# Fitting an antibody to a DUF7455 domain

This site poses a mixed chemical problem: a binder must cover aromatic and aliphatic side chains on strands and a helix while accommodating nearby charges and polar loops. The target is a DUF7455 domain-containing protein from Actinomycetota, and the binder is an antibody Fv. All structures and effects on binding described here are computed, not measured.

Target sequence: MTENLLLTSSPLSALDRCDRCGAQAYVRAVMANGFELLFCAHHAKKYQDGLASTAARIDDETERLSAESTAK

Starting antibody: VH: EVKLVESGGGLVQPGGSLRLACATSGFTFSDYTMSWVRQPPGKALEWLGFIRKKSLGETTEYSASVKGRFTISRDNSQSSLYLQMNTLRAEDSATYYCARVESKLGLVLDYWGQGTLVTVSA VL: DIVMTQSPSSLAVSAGEKVTMNCKSSQSLFQIFLDKNLLAWYQQKPGQSPKLLIYWASTRASGVPDRFTGSGSGTDFALTISSVQAEDLAVYYCKQSYSLSTFGGGTKLEIK

HC and LC mark the antibody's heavy and light chains. Numbering is sequential along each chain shown.

## The light-chain contacts and their heavy-chain neighbours

Candidate 1. LC Ser97, in CDR-L3, rests against target Phe35. Does LC Ser97→Asp leave predicted affinity intact?

Prediction: Yes, it is about the same, and the starting design remains the incumbent, the best so far. The aspartate's backbone hydrogen-bonds to target Asn33. LC Leu38 picks up target Phe35, while LC Phe33 loses target Phe39, so gains and losses may balance.

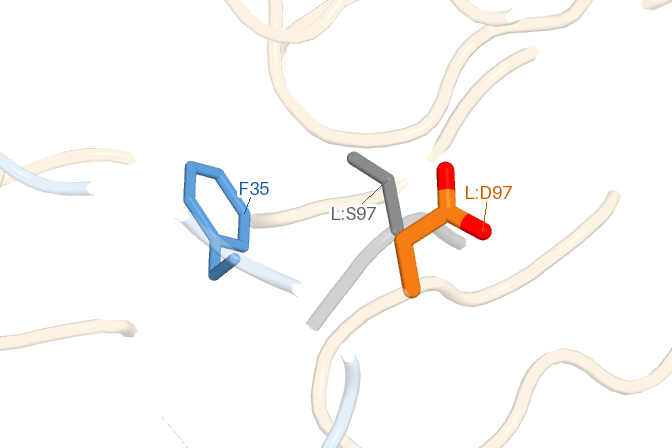
LC Ser97→Asp beside target Phe35, with the old side chain gray, the new one orange and the target blue. These views use one predicted model apiece and draw its polar contacts as dashes; the text counts only contacts that most of the models share.

Candidate 2. HC Phe50 touches target Gly34, LC Leu100 touches target Asn33, and LC Phe33 in CDR-L1 lies against target Leu37, Phe39, Tyr47, Gly50 and Leu51. Are HC Phe50→Tyr, LC Phe33→Leu and LC Leu100→Glu together an improvement or a regression?

Prediction: A regression in modelled binding, so the incumbent stays. The new side chains cannot be placed reliably. Removing a ring from a hydrophobic patch is a plausible cost, but any of the mutations could be responsible.

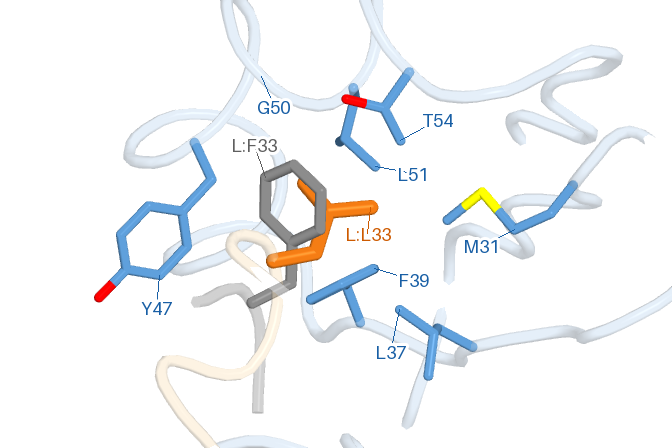
LC Phe33→Leu with target residues including Leu37, Phe39, Tyr47 and Leu51.

Candidate 3. In CDR-H2, HC Phe50 meets target Gly34 and HC Leu56 meets target Arg28 and Glu36; HC Ser103 in CDR-H3 has no consistent partner. Is predicted binding better after HC Phe50→Met, HC Leu56→Ile and HC Ser103→Asn, or not?

Prediction: Better, yes, and all three carry forward. HC Met50 keeps target Gly34, and HC Ile56 touches target Val30 and Glu36. HC Asn103 lies against target Phe35 and hydrogen-bonds to the backbone of target Glu36. LC Phe33 also gains target Met31, and LC Leu38 gains target Phe35. An amide suits exposed strand backbone and may help, though the credit belongs to the combination.

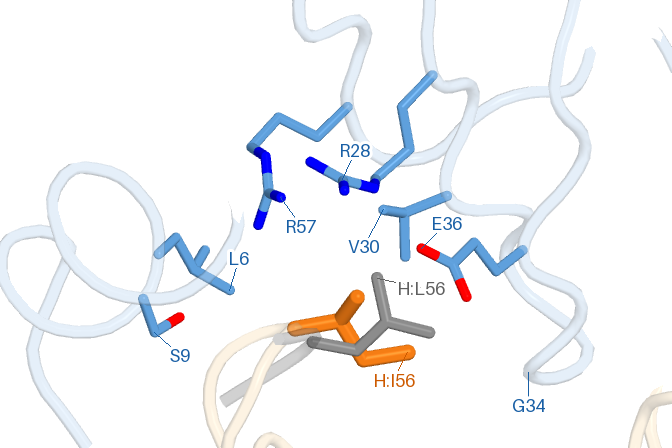
HC Leu56→Ile with target residues including Arg28, Val30 and Glu36.

Candidate 4. HC Met50 touches target Gly34, HC Ile56 touches target Val30 and Glu36, and LC Phe33 covers the patch around target Tyr47. With HC Met50→Thr, HC Ile56→Trp and LC Phe33→Tyr, is computed binding increased, decreased or unchanged?

Prediction: Decreased, and none is kept. No dependable arrangement emerges for these residues. Tryptophan's bulk or a buried tyrosine hydroxyl might be costly, but neither is tested alone.

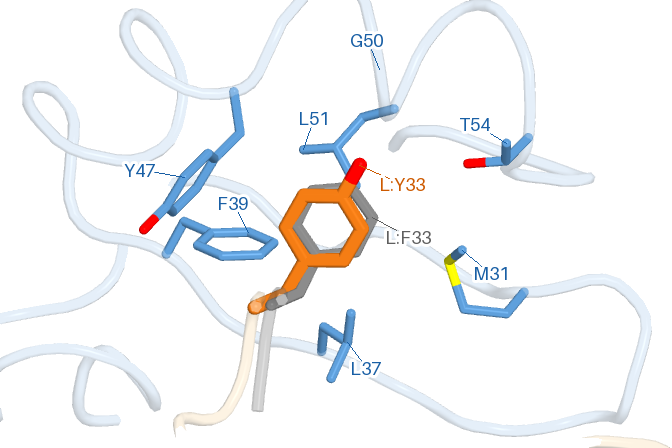
LC Phe33→Tyr with target residues including Met31, Leu37, Phe39 and Tyr47.

## Around target Gly34 and Phe35

Candidate 5. HC Arg52, in CDR-H2, hydrogen-bonds to the backbone of target Met31 and Ala32. Does HC Arg52→Leu push predicted affinity up or down?

Prediction: Up, making this the incumbent. Leucine settles against target Gly34, which HC Met50 releases. The backbone of HC Ile56 gains a hydrogen bond to target Arg57. Target Arg20 gains a hydrogen bond with the LC Phe33 backbone and a salt bridge with LC Asp35. Leucine may cover this surface without the cost of burying a charge, letting the wider interface adjust.

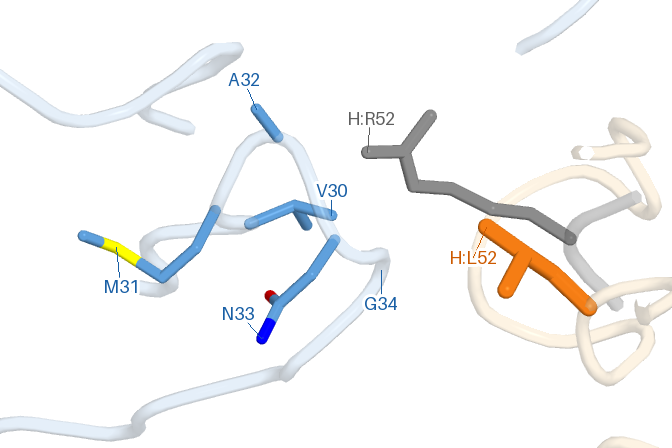
HC Arg52→Leu beside target Val30 through Gly34.

Candidate 6. HC Leu107, in CDR-H3, leans on target Phe35. Does modelled affinity hold after HC Leu107→Ala?

Prediction: No, it drops, and leucine stays. Alanine still reaches target Phe35, but LC Phe33 and LC Asp35 lose their polar links to target Arg20. A larger side chain may help seat the neighbouring loops.

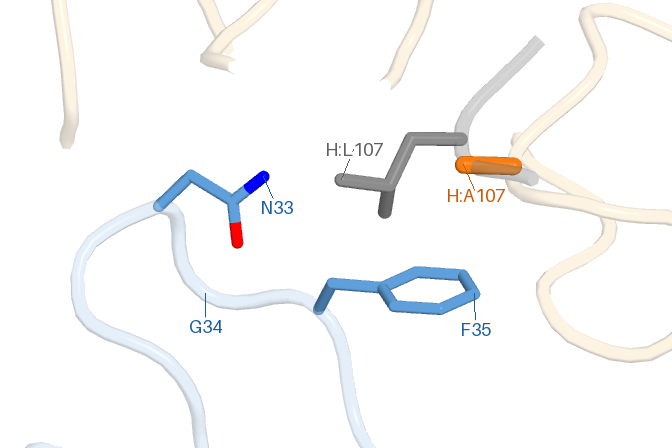
HC Leu107→Ala beside target Asn33, Gly34 and Phe35.

Candidate 7. At the same contact with target Phe35, is HC Leu107→Met an improvement or a regression?

Prediction: Neither; computed binding is on par, and the incumbent stands. Methionine touches both target Gly34 and Phe35. Together with the alanine result, this suggests that hydrophobic bulk matters more here than exact shape.

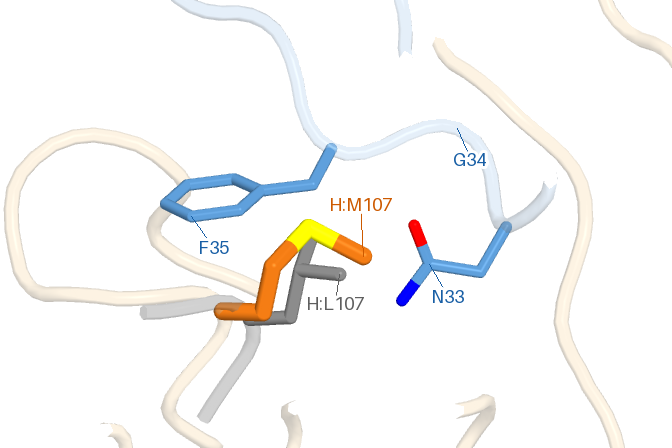
HC Leu107→Met beside target Asn33, Gly34 and Phe35.

Candidate 8. HC Gly106 grazes target Phe35. LC Tyr98 hydrogen-bonds through its backbone to target Asn33, which LC Leu100 only brushes. Is predicted binding better after HC Gly106→Ala, LC Tyr98→Met and LC Leu100→Tyr?

Prediction: No, it is worse, and the set is dropped. HC Ala106 now presses on target Phe35 and LC Tyr100 on target Asn33, while LC Met98 keeps the backbone bond. These contacts do not explain the decline.

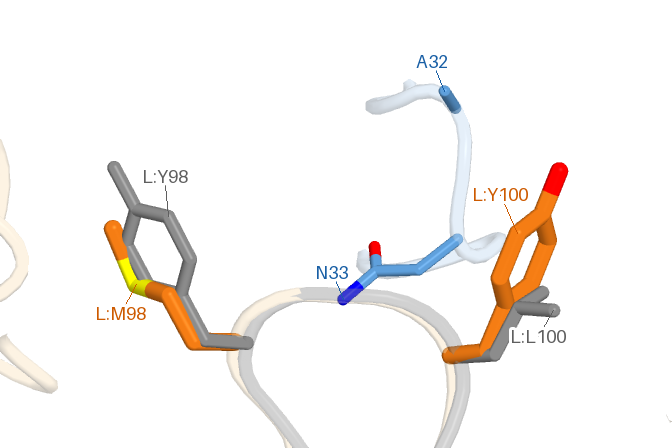
LC Tyr98→Met and LC Leu100→Tyr beside target Ala32 and Asn33.

Candidate 9. HC Asn103 lies against target Phe35 and Glu36, hydrogen-bonding to the latter's backbone. How would you classify modelled binding after HC Asn103→Phe: increased, decreased or unchanged?

Prediction: Greatly decreased, so asparagine stays. The ring's placement is uncertain. Phenylalanine is larger and cannot make the amide's hydrogen bond, so crowding, loss of that bond or both are likely causes.

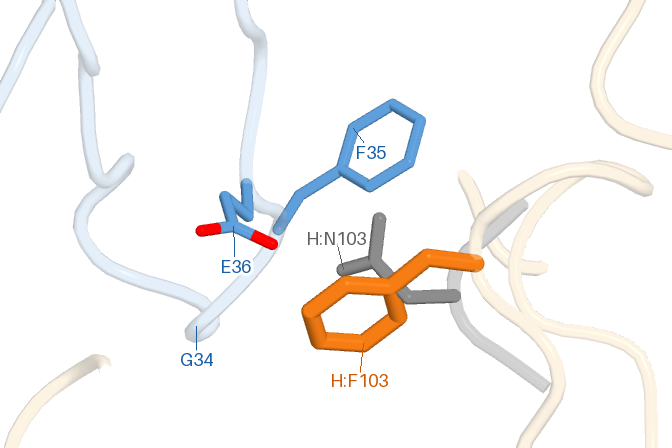
HC Asn103→Phe beside target Gly34, Phe35 and Glu36.

## Contacts from CDR-H2 and CDR-L1

Candidate 10. HC Ser55 shares a backbone-to-backbone hydrogen bond with target Ser10. Would you expect HC Ser55→Gly to move affinity up or down?

Prediction: Neither direction, it seems, and serine stays. Glycine makes the same bond, which suggests that the side chain contributes little.

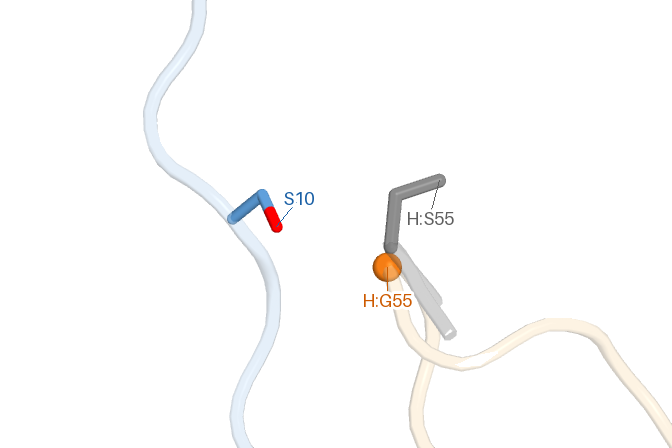
HC Ser55→Gly beside target Ser10.

Candidate 11. LC Leu38 touches target Phe35. Does LC Leu38→Tyr preserve predicted affinity?

Prediction: Yes, it is roughly intact, and the incumbent remains. Tyrosine keeps the contact. HC Leu107 adds target Asn33 and Gly34, while HC Ile56 loses target Arg28, apparently an even trade.

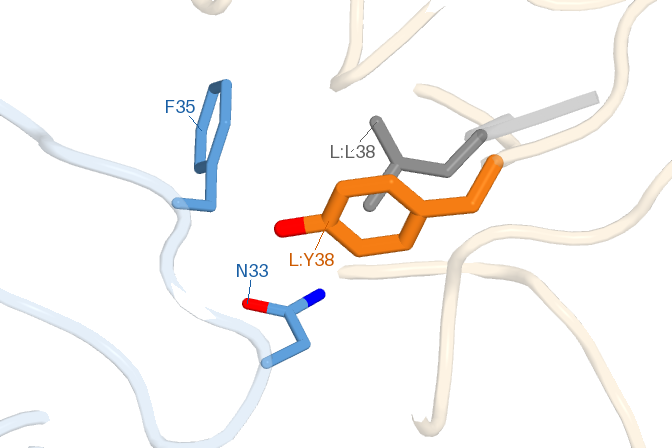
LC Leu38→Tyr beside target Asn33 and Phe35.

## CDR-L3 and target Asn33

Candidate 12. LC Ser99 makes only glancing contact with target Asn33. Is LC Ser99→Gly an improvement or a regression?

Prediction: An improvement in computed binding, and it becomes the incumbent. The glycine backbone hydrogen-bonds to target Asn33, and LC Leu100 closes against the same residue. Glycine's small size and backbone freedom probably let the loop approach more closely.

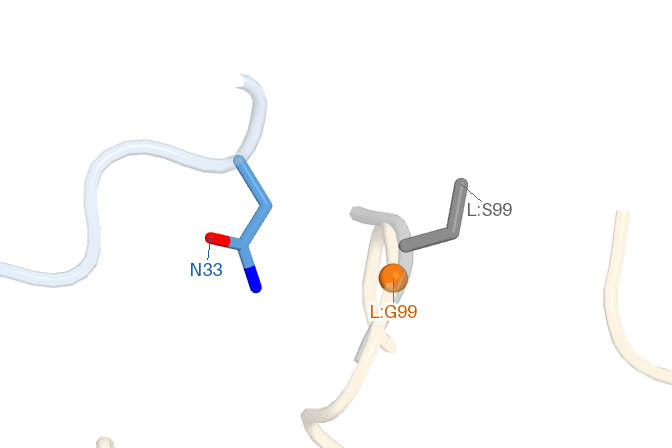
LC Ser99→Gly beside target Asn33.

Candidate 13. LC Ser97 now hydrogen-bonds through its backbone to target Asn33. Is modelled binding better after LC Ser97→Asn, or not?

Prediction: Not better; essentially unchanged, so serine stays. The bond persists, presumably because it needs no particular side chain.

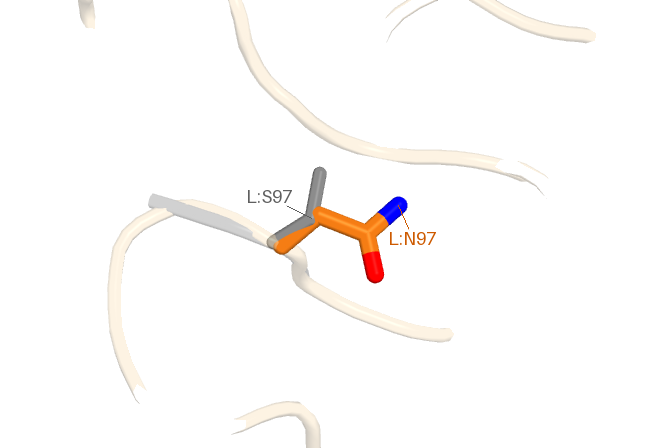
LC Ser97→Asn, with no target residue near enough to be drawn.

Candidate 14. The LC Gly99 backbone hydrogen-bonds to target Asn33. Does LC Gly99→Leu leave predicted binding increased, decreased or unchanged?

Prediction: Sharply decreased, and glycine is retained. Leucine loses the bond and scarcely reaches target Asn33, and LC Leu100 loses its contact there too. Glycine beats both serine and leucine, consistent with a side chain hindering the loop's close approach.

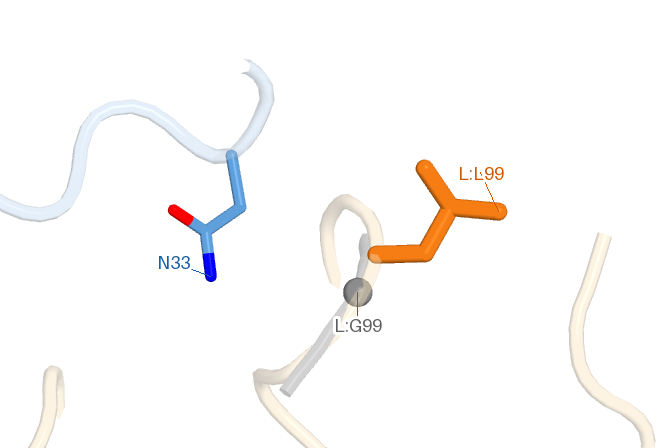
LC Gly99→Leu beside target Asn33.

Candidate 15. LC Ser97 has its backbone bond to target Asn33. Does LC Ser97→Thr push computed affinity up or down?

Prediction: Neither way appreciably, and the incumbent stands. Threonine keeps the bond. With aspartate and asparagine also neutral, this position appears to work through its main chain.

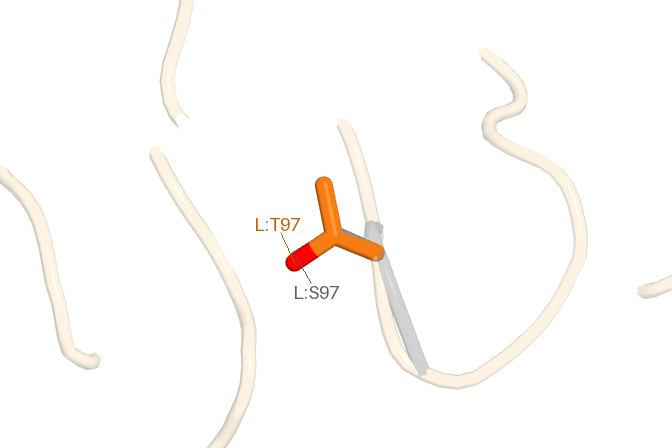
LC Ser97→Thr, with no target residue near enough to be drawn.

## What the interface asks of a binder

The best design overall is candidate 12, carrying HC Phe50→Met, HC Arg52→Leu, HC Leu56→Ile, HC Ser103→Asn and LC Ser99→Gly. Its predicted binding is far better than the starting design's, with moderate confidence in the modelled interface.

Final antibody: VH: EVKLVESGGGLVQPGGSLRLACATSGFTFSDYTMSWVRQPPGKALEWLGMILKKSIGETTEYSASVKGRFTISRDNSQSSLYLQMNTLRAEDSATYYCARVENKLGLVLDYWGQGTLVTVSA VL: DIVMTQSPSSLAVSAGEKVTMNCKSSQSLFQIFLDKNLLAWYQQKPGQSPKLLIYWASTRASGVPDRFTGSGSGTDFALTISSVQAEDLAVYYCKQSYGLSTFGGGTKLEIK

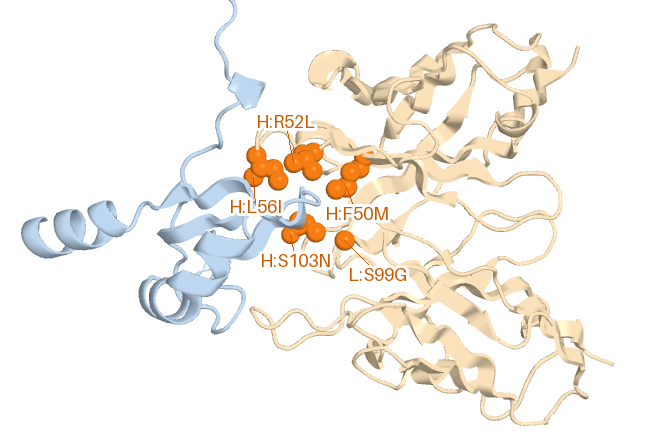
The whole final complex, with the target pale blue, the antibody pale orange and side chains that differ from the start as orange spheres.

The predictions favor a close fit along target Asn33 through Glu36. Single mutations support leucine over arginine at HC 52, a hydrogen-bonding asparagine at HC 103, a sizeable hydrophobic residue such as leucine or methionine at HC 107, and glycine at LC 99.

Around this core, the model places LC Phe33 on the hydrophobic patch near target Tyr47 and HC Ile56 against target Arg28 and Glu36, although both positions are varied only in combinations. Salt bridges join HC Lys53 to target Glu36 and LC Asp35 to target Arg20; neither is tested directly. HC 55, LC 38 and LC 97 tolerate the replacements tried, without predicted gain.

Above all, the predictions argue against a bulky ring at HC 103 or leucine at LC 99, and less strongly against trimming HC 107 to alanine.